Client: The target is the fibrinogen C-terminal domain of bovine angiopoietin-related protein 7: QTSADAIYDCSSLYQKNYRISGVYKLPPDDFLGSPELEVFCDMETSGGGWTIIQRRKSGLVSFYRDWKQYKQGFGSIRGDFWLGNDHIHRLSRRPTRLRVEMQDWEGNMRYAEYSHFVLGNELNSYRLFLGNYSGDVGNDALIYHNNTAFSTKDKDNDNCLDKCAQLRKGGYWYNCCTDSNLNGVYYRLGEHNKHLDGITWYGWHGSSYSLKRVEMKIRPED

The starting minibinder is: LDDLFEEERDALPDAKENPRARLRGLGRARDRIAERLARLGDDGSADAARKRAILRQILEDIDEEIDNLEAAQ

Here is the predicted structure of the unmutated complex.
């Protein structure tokens, strides 16, 4: 009964009857010698069991970070953070679904969901693999980024002559460059974005409106 | 306005590495933002009203993170 007793993500905690959203520690596991990992679990949204891999809500953490920081993670687990590409690869080694929750400055909530989410390893530049889109946010602004490598300001793996990570001020699966920019600059009050580097989802508010809140979260594929 | 907060944000220690230093830095940032808000006073211009709204939002976010870091201590 090893799978029923094993804890490896927030879904496994949910199955063991942990029903309170908050911070949990995942034990070490044998996959790549993975250490203990602190995660934030959402046990309430859409059936619970979501492991949060990214949050934007305060703008108090810079996301204009280098490759090592995106690999290892940064920020505040109860505030704004990136979990770390190695940890996201670990958590998606068995395919997951991805949910992206978004809020504008007028209180409207929207989401996008992907039936499949897998992040490649570092040798594969943490390449993004997505399944089918669903949601109410207006369009699929991640399909343009599907099957693209991750880039940061110091490691350019995009499909553009320009360095997209430096232009869009983040770390992301840049193409040439973005239809979404969830790790962009936190601009307040829905401000026009002079440099197109805000927290954006093109099909909702275009490229010049930076969102108030974003959460990216995963749980096992069903 | 955004320029000044960018410098203060970028100077904040990362909570993953040093949560106590981040707490102290947030306290100092809060004081500076509050002072800037006080200096705007009751200027009725649209520009001042926008700056006040941004500064108040920054103060709310700082207070929330301070609370979160203190709860984790």
């Amino acid at each position: 009964q090893t799978s029923a007793d094993a804890i490896y993500d927030c879904s496994s905690l949910y199955q063991k009857n942990y029903r309170i959203s908050g911070v949990y520690k995942l034990p070490p596991d044998d996959f790549l010698g993975s250490p203990e990992l602190e995660v934030f679990c959402d046990m309430e949204t859409s059936g619970g069991g979501w492991t949060i891999i990214q949050r934007r809500k305060s703008g108090l953490v810079s996301f204009y970070r280098d490759w090592k920081q995106y690999k290892q993670g940064f920020g505040s687990i109860r505030g704004d953070f990136w979990l770390g590409n190695d940890h996201i690869h670990r958590l998606s080694r068995r395919p997951t679904r991805l949910r992206v929750e978004m809020q504008d400055w007028e209180g409207n909530m929207r989401y996008a969901e992907y039936s499949h989410f897998v992040l490649g390893n570092e040798l594969n530049s943490y390449r993004l693999f997505l399944g089918n889109y669903s949601g109410d946010v207006g369009n699929d602004a991640l399909i343009y980024h599907n099957n693209t490598a991750f880039s940061t300001k110091d490691k350019d793996n995009d499909n553009c002559l320009d360095k997209c990570a430096q232009l869009r001020k983040g770390g992301y699966w840049y193409n040439c460059c973005t239809d979404s920019n969830l790790n962009g600059v936190y601009y307040r009050l829905g401000e026009h974005n002079k440099h197109l580097d805000g927290i954006t989802w093109y099909g909702w508010h275009g490229s010049s409106y930076s969102l108030k809140r974003v959460e990216m979260k995963i749980r096992p594929e069903d | 306005l955004d320029d000044l907060f960018e410098e203060e944000r970028d100077a904040l220690p990362d909570a993953k590495e040093n949560p106590r230093a981040r707490l102290r830095g947030l306290g100092r940032a809060r004081d500076r933002i509050a002072e800037r808000l006080a200096r705007l006073g009751d200027d009725g211009s649209a520009d001042a009203a926008r700056k006040r709204a941004i500064l108040r939002q920054i103060l709310e976010d700082i207070d929330e993170e301070i609370d979160n870091l203190e709860a984790a201590q």

Consultant: All structures and binding effects here are a model's predictions, plausible but unmeasured.

Client: What does binder Ile58 to Tyr do? The isoleucine, in helix 3, rests against target Arg188.

Consultant: Predicted affinity decreases. Tyrosine still meets Arg188, but binder loop contacts with target Leu60, Gly75 and Ser76 disappear, suggesting that the larger ring shifts the binder.

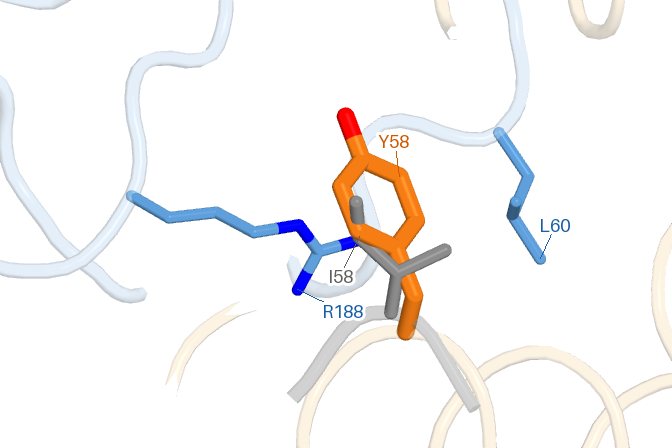
Binder Ile58 to Tyr near target Leu60 and Arg188, with the old side chain gray, the new orange and target residues blue. Dashes in these pictures mark polar contacts in a single prediction; only those that persist from model to model count as bonds in the text.

Client: And neighboring Gln57 to Asp? The glutamine only grazes target Trp105, Arg188 and Leu189.

Consultant: Predicted affinity increases, and this design becomes the template. Aspartate lies against Arg188 and forms a salt bridge, so pairing opposite charges is the likely benefit.

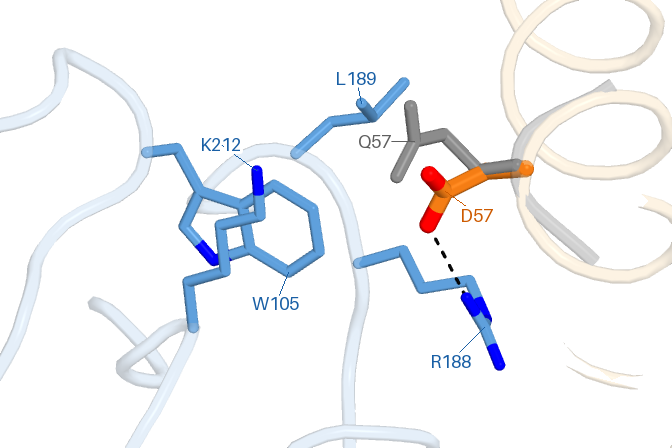
Binder Gln57 to Asp near target Trp105, Arg188 and Leu189.

Client: What about Ala15 to His with Asp57 to Tyr? The loop alanine brushes target Gly75 and Ser76, and the aspartate pairs with target Arg188.

Consultant: Together they decrease predicted affinity. Histidine contacts Ser76, while tyrosine settles against target Trp105 and Leu189. These contacts may not repay the lost charge pair.

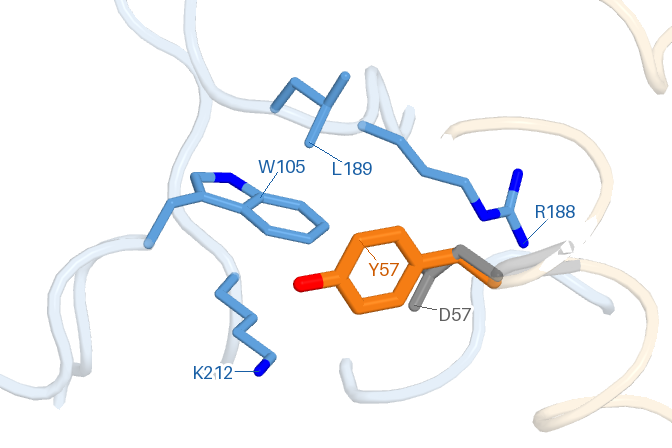
Binder Asp57 to Tyr near target Trp105, Arg188 and Leu189.

Client: Binder Phe5, in a loop, leans on target Leu60. How does Phe5 to Val fare?

Consultant: Predicted affinity is about unchanged, so the template stays. Valine finds no lasting target contact, suggesting that the ring is dispensable.

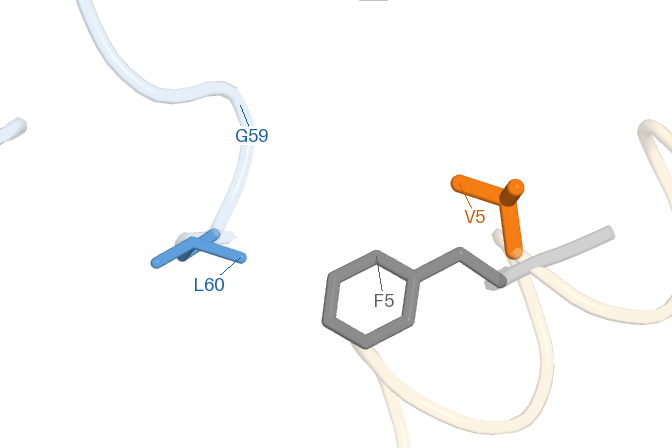
Binder Phe5 to Val near target Gly59 and Leu60.

Client: What of Asp10 to His with Asp14 to Asn? The first, in helix 1, skims target Ser62; the second, in a loop, forms a salt bridge with target Arg65.

Consultant: There is a decrease in predicted affinity. Histidine still skims Ser62, while neutral asparagine loses the bridge and just brushes target Gly75. That loss is a plausible cause, though binder Glu64 also loses its bridge to target Lys57.

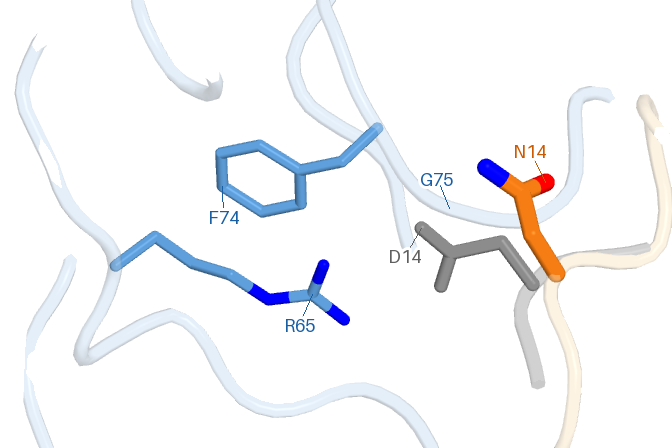
Binder Asp14 to Asn near target Arg65, Phe74 and Gly75.

Client: How does Ile58 to Tyr, at the contact with target Arg188, do now that the template carries Asp57?

Consultant: Predicted affinity decreases again. Tyrosine reaches target Leu60 as well as Arg188, but binder Phe5, Asp61 and Glu65 come away from Leu60. The ring probably crowds this patch.

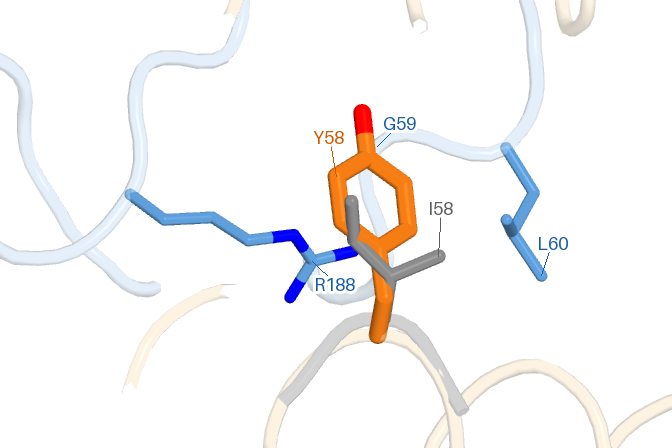
Binder Ile58 to Tyr near target Gly59, Leu60 and Arg188.

Client: And Arg9 to Tyr with Asp57 to Trp? The arginine, in helix 1, lies along target Leu60, Val61 and Ser62; the aspartate bridges to target Arg188.

Consultant: Predicted affinity decreases sharply. The binder's placement is too uncertain for its contacts to explain why.

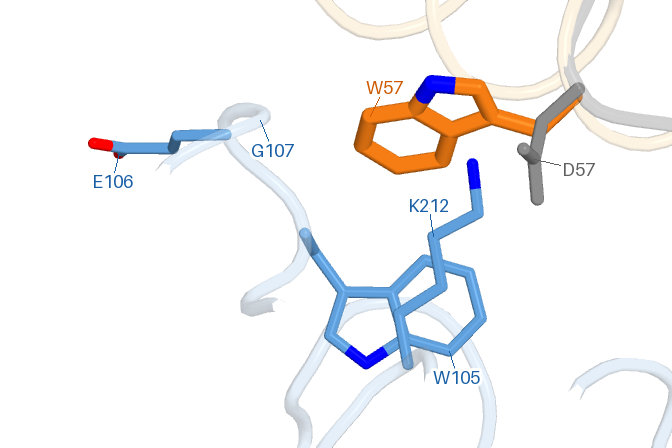
Binder Asp57 to Trp near target Trp105, Glu106 and Lys212, with the old binder overlaid on the new pose.

Client: What happens with Glu35 to Ala and Asn68 to Asp? The glutamate, in helix 2, has no regular target partner; the asparagine, in helix 3, grazes target Arg78.

Consultant: The pair increases predicted affinity, and both enter the template. Alanine stays off the interface, while aspartate rests against Arg78. Charge attraction may help, although no salt bridge appears and either replacement could contribute.

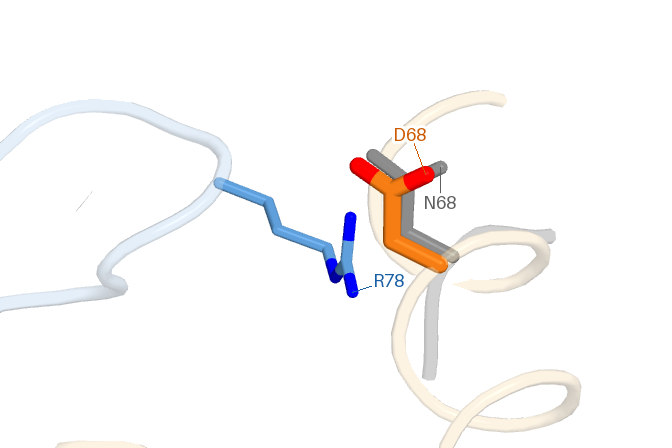
Binder Asn68 to Asp near target Arg78.

Client: How about Ile62 to Trp with Asp68 to Trp? These helix 3 residues contact target Leu60 and Arg78, respectively.

Consultant: A large decrease in predicted affinity follows. The tryptophans keep those partners, but binder Ile54 and Asp57 no longer press against target Arg188. Added bulk may unseat the helix, and the lost charge may matter too.

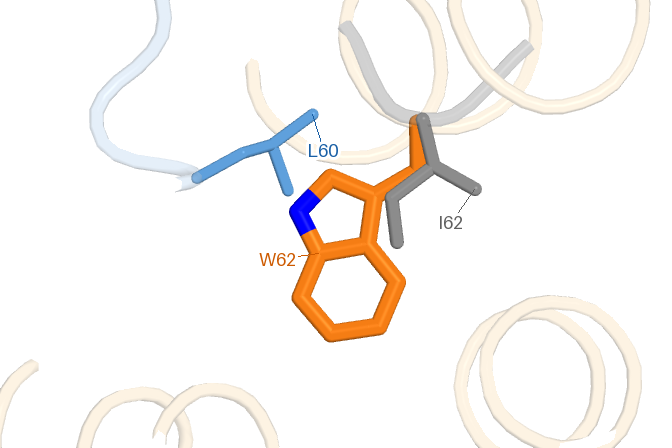
Binder Ile62 to Trp near target Leu60.

Client: And Arg9 to Phe with Ile62 to Val? Both touch target Leu60, and the arginine also meets target Ser62.

Consultant: Predicted affinity decreases. Both new residues reach Leu60, but phenylalanine misses Ser62, and the fit around target Arg188 loosens. Losing either arginine's polar reach or some of isoleucine's bulk could be responsible.

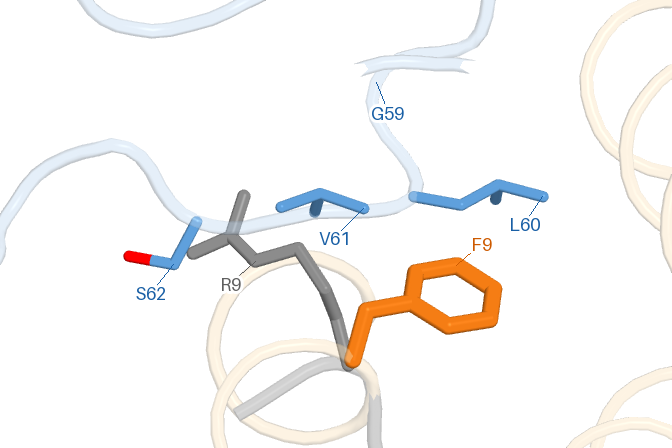
Binder Arg9 to Phe near target Leu60, Val61 and Ser62.

Client: What about Phe5 to Met with Arg50 to Leu? The phenylalanine touches target Leu60, and the arginine, in helix 3, target Leu189.

Consultant: This design's predicted affinity decreases. Both contacts become marginal. Since valine is tolerated at binder position 5, suspicion leans toward position 50, though nothing isolates it.

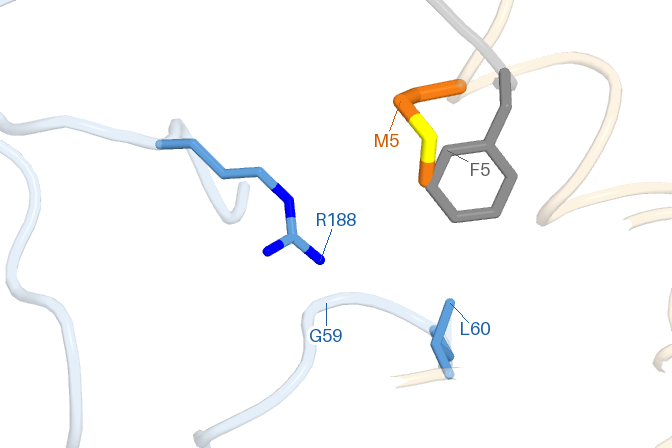
Binder Phe5 to Met near target Gly59, Leu60 and Arg188.

Client: And Ile54 to Gln with Asp57 to Glu? The isoleucine, in helix 3, sits against target Arg188 and Leu189, beside the aspartate's salt bridge.

Consultant: Predicted affinity decreases steeply. Glutamine keeps only Leu189, and glutamate merely grazes target Trp105, Arg188 and Lys212, without a bridge. Negative charge alone seems insufficient; side-chain length and a nonpolar neighbor may both count.

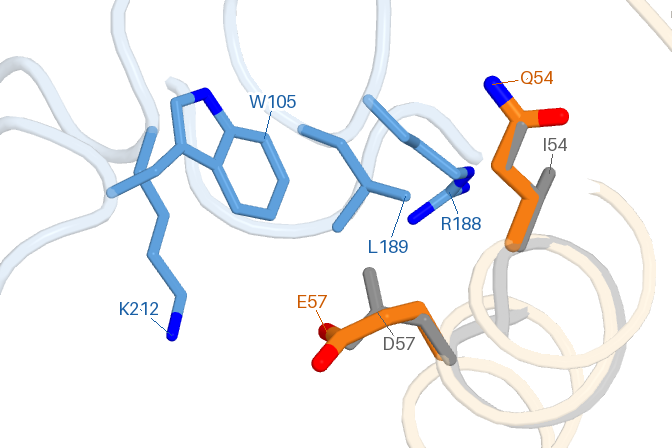
Binder Ile54 to Gln and Asp57 to Glu near target Trp105, Arg188 and Leu189.

Client: Binder Ala53, in the same helix, lightly touches target Leu189. What does Ala53 to Gln do?

Consultant: It leaves predicted affinity roughly level and is not kept. Glutamine fits against Leu189, but binder Asp57 loses its bridge to target Arg188, and binder Asp68 leaves target Arg78. The gain and losses may cancel.

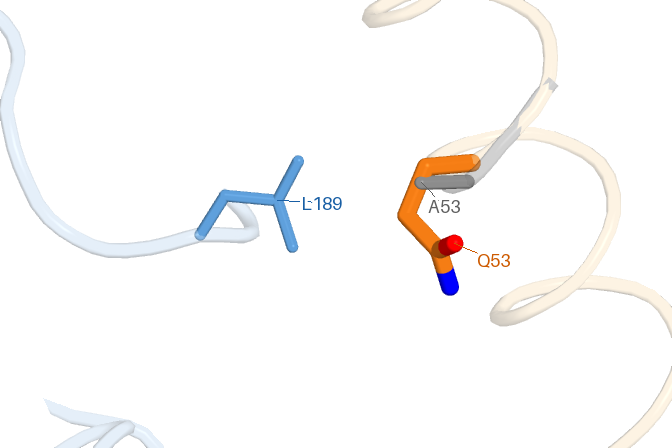
Binder Ala53 to Gln near target Leu189.

Client: What of Asp14 to Glu with Glu65 to His? The aspartate pairs with target Arg65; the glutamate, in helix 3, contacts target Leu60 and hydrogen-bonds to target Ser76.

Consultant: They greatly decrease predicted affinity. The bridge to Arg65 and the Leu60 contact survive, but histidine lacks the bond to Ser76. That may be the cost, though a longer side chain could also strain the loop.

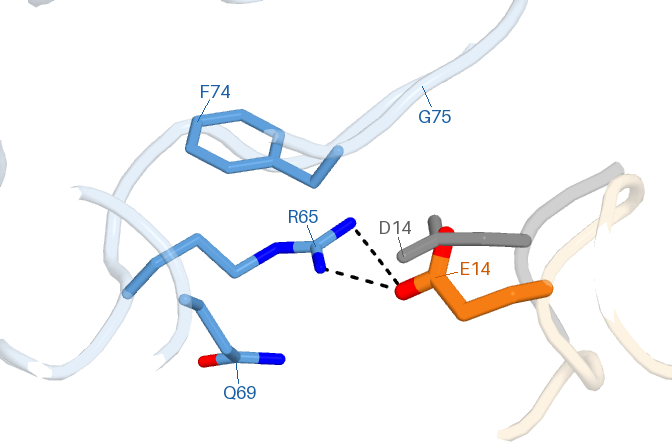
Binder Asp14 to Glu near target Arg65, Phe74 and Gly75.

Client: And Asp10 to Asn with Arg22 to Phe? The aspartate skims target Ser62; the arginine, in helix 2, hydrogen-bonds to the backbone of target Leu60.

Consultant: Predicted affinity increases greatly, and both join the template. Asparagine still skims Ser62, and phenylalanine only brushes target Leu60, Val61 and Ser76, which hardly explains the gain.

Elsewhere, binder Arg9 and Asp14 gain hydrogen bonds to the backbones of target Gly59 and Gly75, and binder Asp3 meets target Tyr187, while helix 3 gives up some contact with target Lys57, Leu60 and Arg78. The binder may settle better overall.

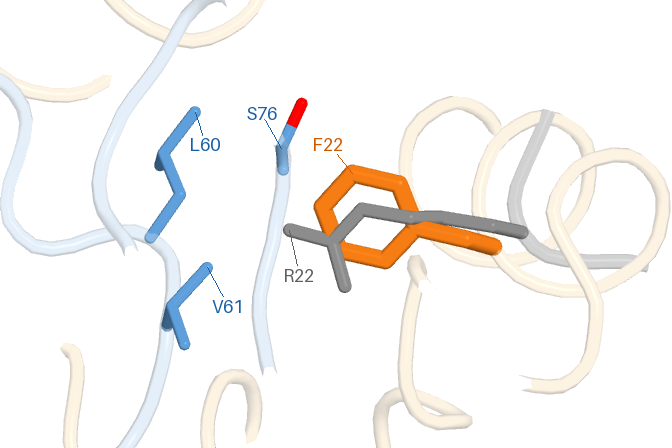
Binder Arg22 to Phe near target Leu60, Val61 and Ser76.

Client: Which design is best overall?

Consultant: The one combining Asp10 to Asn, Arg22 to Phe, Glu35 to Ala, Gln57 to Asp and Asn68 to Asp. Its interface is confidently modelled, with predicted affinity far above the start: LDDLFEEERNALPDAKENPRAFLRGLGRARDRIAARLARLGDDGSADAARKRAILRDILEDIDEEIDDLEAAQ

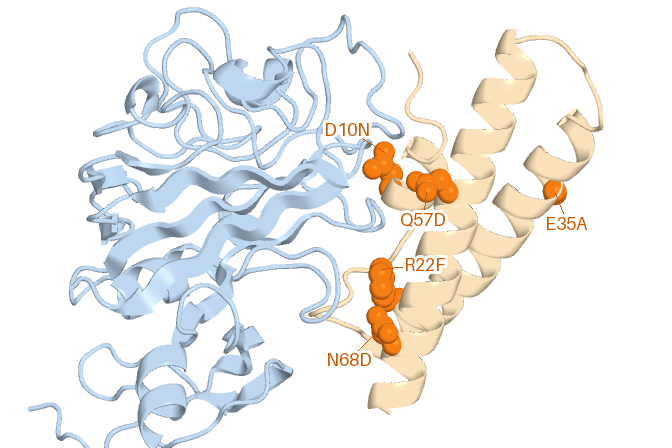
The final complex, with the target pale blue, the binder pale orange and side chains that differ from the start as orange spheres.

Client: What does this target want from a binder?

Consultant: The predictions favor short acids and medium-sized nonpolar side chains around target Arg188 and Leu189, supplied by binder Asp57, Asp61, Ile54 and Ile58. Around target Leu60, they favor keeping binder Ile62, the long, polar Arg9, and Glu65 with its hydrogen bond to target Ser76. Target Arg65 appears to prefer an acid at binder position 14.

Binder Asn10 with Phe22, and Ala35 with Asp68, are favored as pairs, while positions 5 and 53 allow some variation. The predictions disfavor tyrosine at binder position 58 and, on evidence from paired replacements only, aromatic rings at 9, 57 and 62. A larger side chain can add a local contact while costing others across the interface.